# Nanobody substitutions against a GNAT family acetyltransferase

The site on this GNAT family acetyltransferase from Bacillota posed a problem of mixed chemistry. Aromatic and aliphatic side chains lay close to charged ones, so a nanobody had to cover nonpolar surface without burying unpaired charges. All structures and outcomes here were model predictions, and experiments might show something different.

Target sequence: MEIYEVEKRTAQLLTSLLDIWEGSVRATHHFLSDAEIDRIREYVPQALTGVKHLIVAKNDRGEPVAFMGTDLDEQGDPYPLLYMKLM

Starting nanobody: EVQLLESGGGLVQPGGSLRLSCAASGRISSAYSLAWFRQAPGKERELVSEIVPGFIKIYADSVKGRFTISRDNSKNTLYLQMNSLKPEDTAVYYCNAVYGDGSIRYSYWGQGTLVTVSS

In silico complex, binder last:
Amino acid sequence: MEIYEVEKRTAQLLTSLLDIWEGSVRATHHFLSDAEIDRIREYVPQALTGVKHLIVAKNDRGEPVAFMGTDLDEQGDPYPLLYMKLM
Amino acid sequence: EVQLLESGGGLVQPGGSLRLSCAASGRISSAYSLAWFRQAPGKERELVSEIVPGFIKIYADSVKGRFTISRDNSKNTLYLQMNSLKPEDTAVYYCNAVYGDGSIRYSYWGQGTLVTVSS
């Protein structure tokens, strides 16, 4: 497994991360309707493009299996959130 | 039960800035989403900006580039920095927090703070 900070956020990468995001949310956030997930899904690519730091984990075949976006709160402290492909 | 209290509204000239705050009685770090909505007289309440867990920040097209949503988890407070204000931004601004407990969704609203943009 390789972990790296993304330098170039290509469309192919963002599509892969969007799939990881959706699978994780559907498995863990049962209080959300399909419609709410679909609405937020439309914004995930722009969030992935704009987040300050984007960290990706790849398996041995080079496929993304997890990601974390990191932003800062008002105190300048990071508050990252990890999204993982669920097995 | 979470209570939300907005502050920071007021009268400002076009092009000016305001910073809205929303103090919460419950932990905002455990909220699924934190959002600002606004309602102008005679109009429906509309989403202005929303944080969905982590770094997903959503902005209405009319405010992109001018407004910034942020939070301070240690102060249990959500913020909206509003720059380059326009008369069409005049509205009552409401704070919203959504929590989940299993399949149950809990949504809480503040009472609002008035922002008036007028020369």

Numbering is sequential along each chain. Every substitution was made in the binder and compared with the parent sequence, the best design up to that round.

## Round 1: G100R and S103T

With G100R and S103T, the nanobody was likely a far poorer binder than the parent sequence. In CDR3, Gly100 had grazed target Phe31, and Ser103 had grazed His30 and Phe31. The variant had no reliable pose. Larger side chains may have distorted the loop, but neither substitution was tested alone.

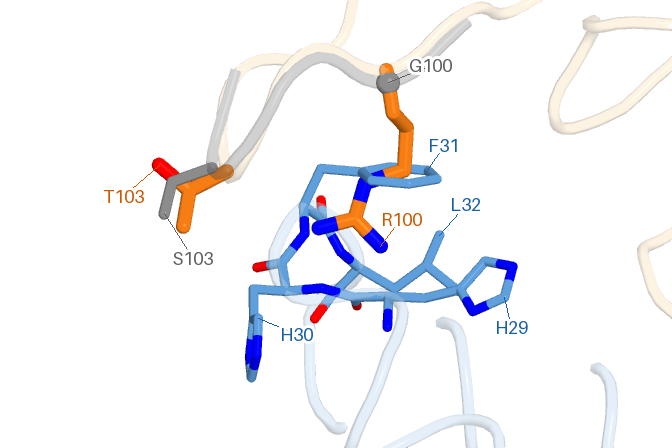
G100R and S103T overlaid on the parent pose near target His30 and Phe31, with old side chains gray, new ones orange and target residues blue. Each close-up shows one of several predicted models, with close polar atoms joined by dashes; a bond that most other predictions lack is treated as absent in the text.

## Round 2: Y32W and R105F

Y32W with R105F brought a probable large impairment in binding. Tyr32 in CDR1 had rested against target His29, Phe31, Leu32 and Ile40, while Arg105 in CDR3 lay on Phe31 and formed a salt bridge with Glu36. The variant could not be placed with confidence. Phenylalanine cannot keep that charge pair, and tryptophan may have been too bulky.

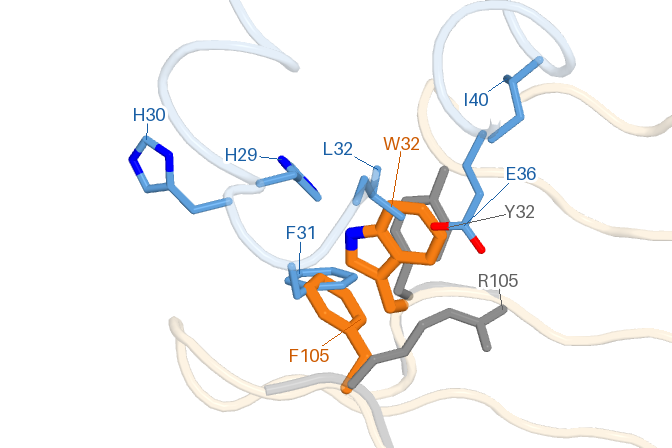
Y32W and R105F overlaid on the parent pose near target Phe31, Leu32 and Glu36.

## Round 3: I56P and G100P

The binder carrying I56P and G100P was predicted to underperform the parent sequence by a wide margin. Ile56 in CDR2 had contacted target Trp21 and Ala47, and Gly100 had brushed Phe31. No dependable pose emerged. Proline restricts the backbone and removes its amide hydrogen, which could have upset either loop.

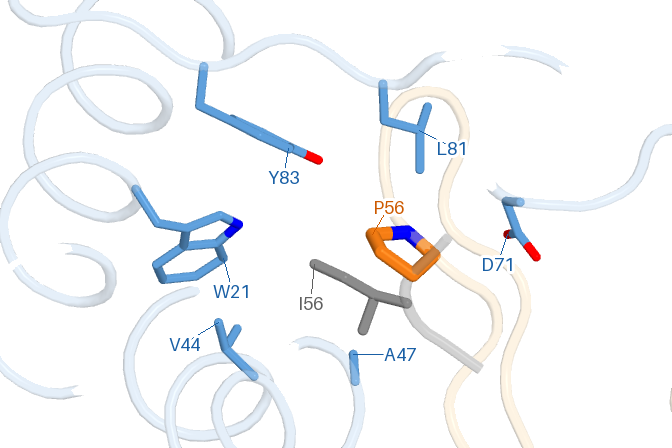
I56P beside target Trp21, Val44 and Ala47.

## Round 4: G54N

Modelling G54N suggested better binding. Gly54 in CDR2 had only skimmed target Tyr79 and Leu81, whereas Asn54 lay against Pro80. The added contact may have outweighed the loss of a salt bridge between binder Lys57 and target Asp71. This variant became the parent sequence.

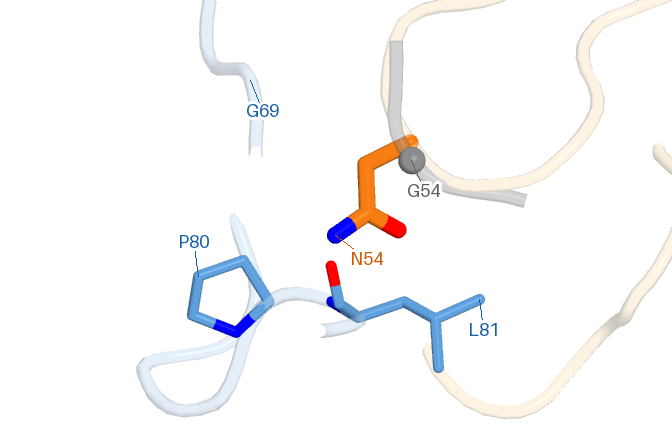
G54N beside target Pro80 and Leu81.

## Round 5: Y32N

The predicted consequence of Y32N for complex formation was a large loss. Tyr32 had covered target His29, Phe31, Leu32 and Ile40, and with asparagine there the pose became uncertain. A short polar side chain apparently could not replace the ring in this parent sequence.

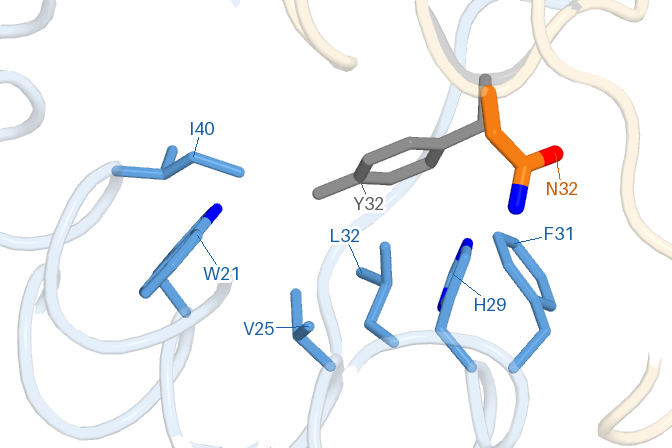
Y32N overlaid on the parent pose near target His29, Phe31, Leu32 and Ile40.

## Round 6: R105H

R105H likely made a much poorer binder than the parent sequence. Arg105 had both touched target Phe31 and paired with Glu36, and the variant had no credible pose. Histidine is shorter and mostly neutral, so it probably could not sustain the salt bridge.

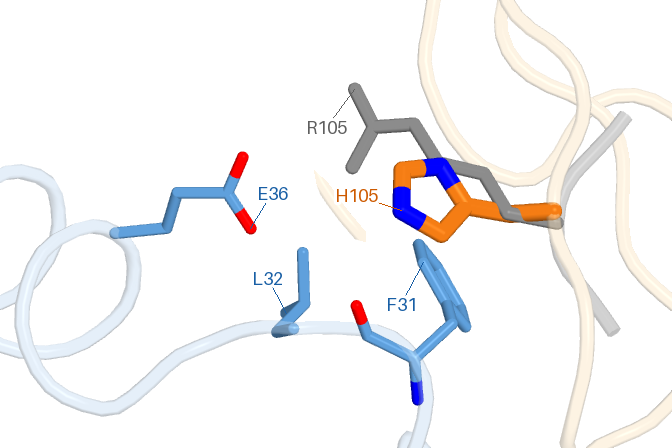
R105H beside target Phe31, Leu32 and Glu36.

## Round 7: S29E and F55M

S29E with F55M caused a probable severe impairment in binding. Ser29 in CDR1 had made no stable contact, but Phe55 in CDR2 had sat among target Ala47, Leu48, Val51, Phe67 and Gly69. The variant did not settle into a trustworthy pose. Flexible methionine may have filled this hydrophobic patch less well, though the new glutamate could also have contributed.

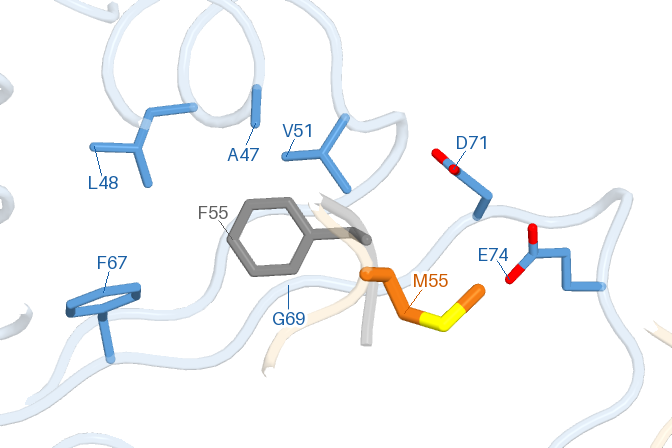
F55M overlaid on the parent pose near target Ala47, Leu48, Val51 and Phe67.

## Round 8: F55G

The binder carrying F55G was computed to fall far short of the parent sequence. Glycine removed the ring that had covered target Ala47, Leu48 and Val51, and no reliable pose remained. Made alone, this substitution pointed to Phe55 as a hydrophobic anchor.

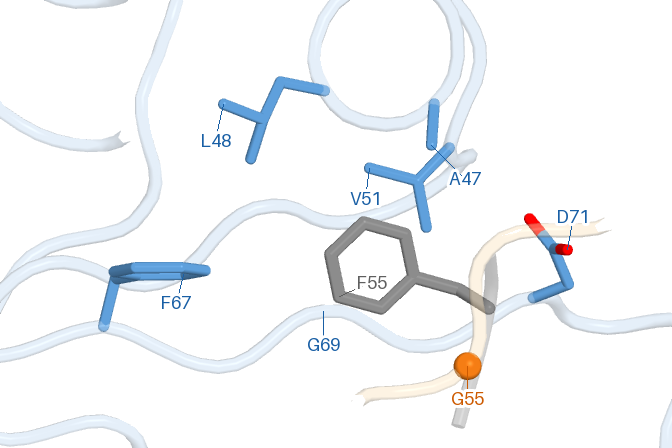
F55G overlaid on the parent pose near target Ala47, Leu48 and Val51.

## Round 9: F55P and K57G

Modelling F55P with K57G suggested much poorer binding. Phe55 had occupied its hydrophobic patch, and neighbouring Lys57 had by then paired with target Glu74. The variant's placement was uncertain. Losing the ring, losing the charge or reshaping CDR2 could each have been responsible.

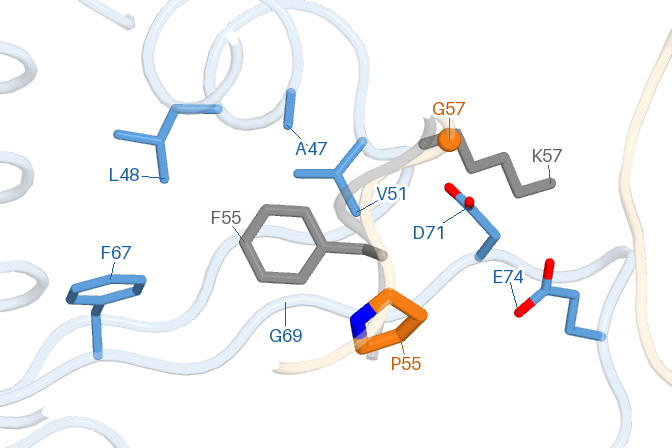
F55P and K57G overlaid on the parent pose near target Leu48, Val51 and Glu74.

## Round 10: P53M and G102N

For P53M with G102N, the predicted effect on complex formation was a large gain. Pro53 in CDR2 had touched target Leu81 and made a backbone hydrogen bond to Tyr83. Met53 instead reached Trp21, Val25 and His29, a largely nonpolar surface suited to its long side chain. In CDR3, Gly102 had only grazed target His30 and Phe31, while Asn102 formed backbone-to-backbone hydrogen bonds with both.

Binder Phe55 also gained target Leu81 and Tyr83 but left Gly69, Ile56 gained Tyr43, and Tyr32 left Ile40. Both loops may have been better seated, and the credit could not be divided. The pair was carried forward.

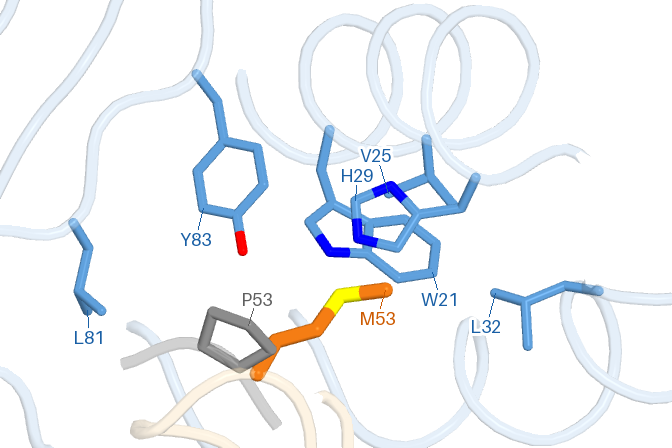
P53M beside target Trp21, Val25 and His29.

## Round 11: Y32N

On the new parent sequence, Y32N was likely on par with tyrosine for binding. Tyr32 had contacted target Phe31 and Leu32 and hydrogen-bonded to Glu36, whereas Asn32 kept only Phe31. The contrast with round 5 suggested that the interface now depended less on this ring. The substitution was not kept.

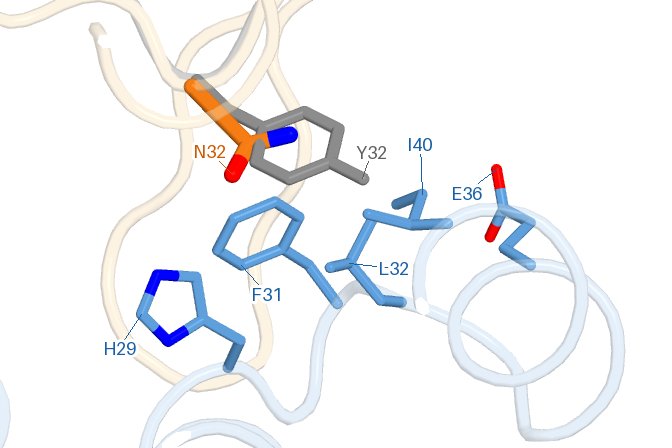
Y32N beside target Phe31, Leu32 and Glu36.

## Round 12: M53F and F55D

M53F with F55D produced a probable large impairment in binding. Phe53 kept the contacts of Met53, added target Leu32 and Ile40, and made a backbone hydrogen bond to Tyr83. Asp55, however, retained only Leu81 from the Phe55 patch and sat near the like charge of target Asp71. Binder Ile56 also lost Ala47. Lost burial and repulsion plausibly outweighed the added contacts, though Phe53 was never tested alone.

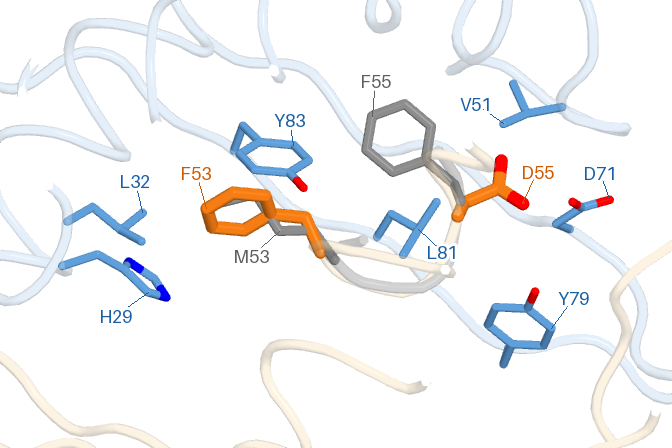
M53F and F55D near target Leu32, Val51, Asp71 and Leu81.

## Round 13: D101L

The binder carrying D101L was predicted to roughly match the parent sequence. Asp101 in CDR3 had just brushed target Phe31, and Leu101 made no lasting contact, so it probably had nothing to bury against. CDR2 traded several contacts with no evident net benefit. The parent sequence stayed unchanged.

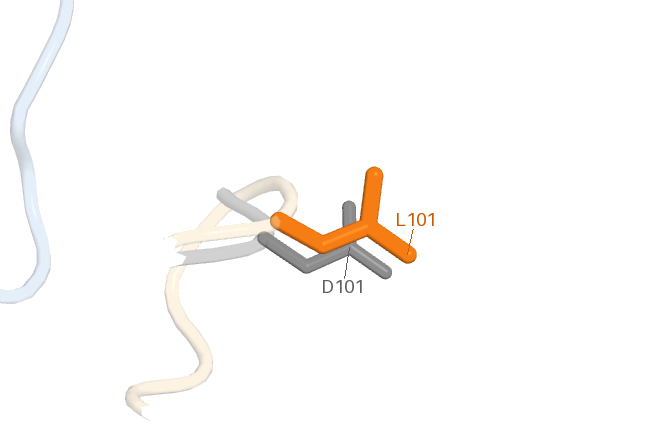
D101L, with no target residue close enough to be drawn.

## Round 14: N54G and S107D

Modelling N54G with S107D suggested better binding. Asn54 had come to rest against target Tyr79, and the restored glycine made a backbone hydrogen bond to it. Binder Met53 gained target Met84, while Phe55 lost Tyr83. Position 107 in CDR3 made no stable contact before or after.

Since asparagine had helped in round 4, the preference at position 54 may have depended on its neighbour at 53, but an indirect effect of Asp107 could not be excluded. Both substitutions were kept.

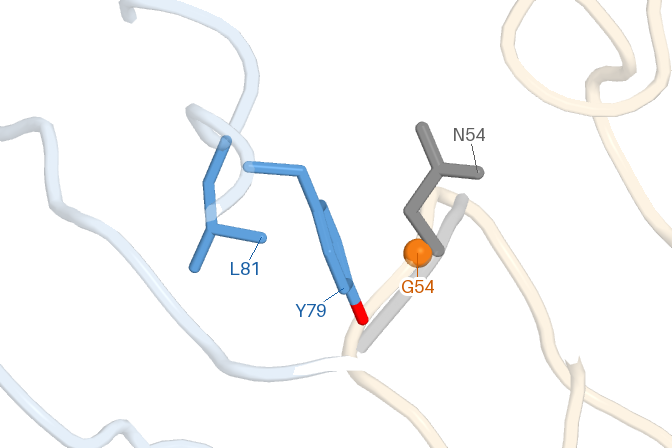
N54G beside target Tyr79 and Leu81.

## Round 15: F55P and S103Q

The computed consequence of F55P with S103Q was a large loss in binding. Pro55 kept target Val51 and Leu81 and touched Asp71, but no longer reached Ala47 or Leu48. Gln103 lay against target His30, which serine had only skimmed. Binder Met53 gained a backbone hydrogen bond to Tyr83 but left Met84, and Ile56 left Tyr43. As in round 8, the missing ring was a likely cause.

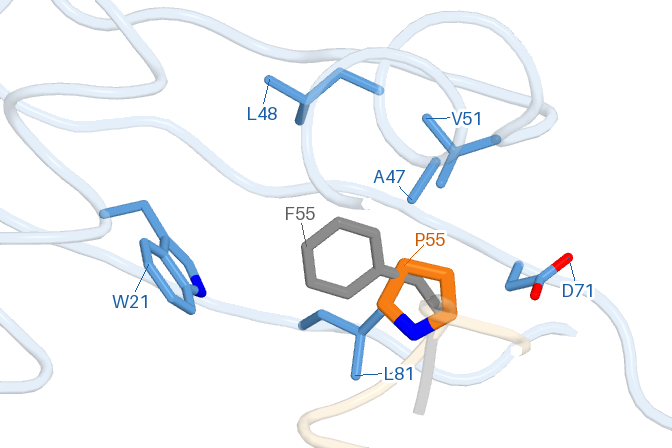
F55P beside target Ala47, Leu48, Val51 and Leu81.

## Round 16: M53I and I58V

With M53I and I58V, the nanobody was likely a far poorer binder than the parent sequence. Ile53 kept target Trp21 and Val25 and lost Met84, while adding Ile40 and Tyr83, with a backbone hydrogen bond to the latter. Val58 in CDR2 still touched target Tyr43, as isoleucine had, and Ile56 gained Trp21. These contacts did not explain so large a drop.

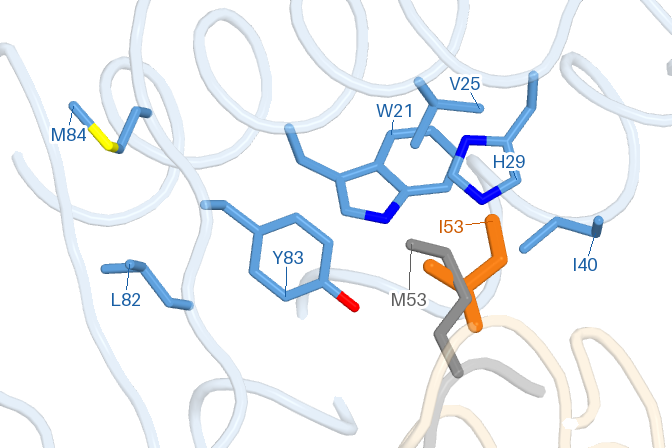
M53I beside target Trp21, Val25, Ile40 and Met84.

## The final design and the target's preferences

The best design came from round 14 and differed from the start by P53M, G102N and S107D. It had a confidently modelled interface and was predicted to bind far better than the starting nanobody.

Final sequence: EVQLLESGGGLVQPGGSLRLSCAASGRISSAYSLAWFRQAPGKERELVSEIVMGFIKIYADSVKGRFTISRDNSKNTLYLQMNSLKPEDTAVYYCNAVYGDNSIRYDYWGQGTLVTVSS

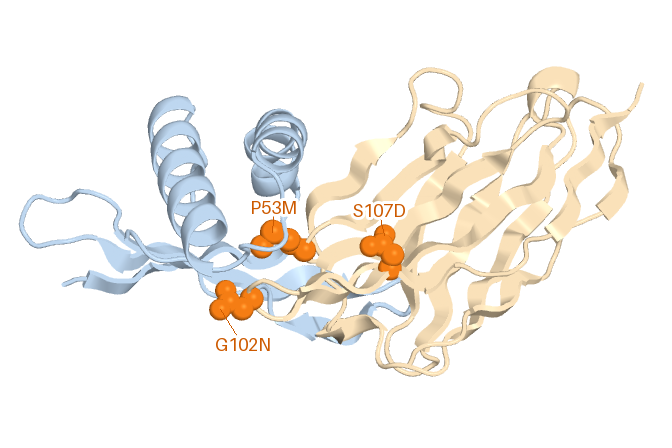
The final complex, with the target pale blue, the binder pale orange and the side chains that differ from the start as orange spheres.

The predictions favored a hydrophobic CDR2. Binder Phe55 covered target Ala47, Leu48, Val51 and Leu81, and every variant lacking it fared far worse. Unbranched Met53 reached Trp21, Val25 and Met84, although its alternatives were only tried in pairs. Binder Val52, Ile56 and Ile58 together covered the helix bearing target Ile40 and Tyr43.

Around this core, the models favored complementary polar groups: binder Arg105 with target Glu36, and the Asn102 backbone with His30 and Phe31. The untested salt bridges from binder Glu50 to target Arg39 and from binder Arg19 to target Glu74 were also present at both start and finish. Position 101 tolerated leucine, while the preferences at 32 and 54 appeared to depend on the surrounding sequence.

The predictions argued against shrinking Phe55, placing an acid there near target Asp71, or giving up the long cationic side chain at 105. Variants with new prolines in the contact loops or replacements for Gly100 also fared poorly, though none of those substitutions was tested alone.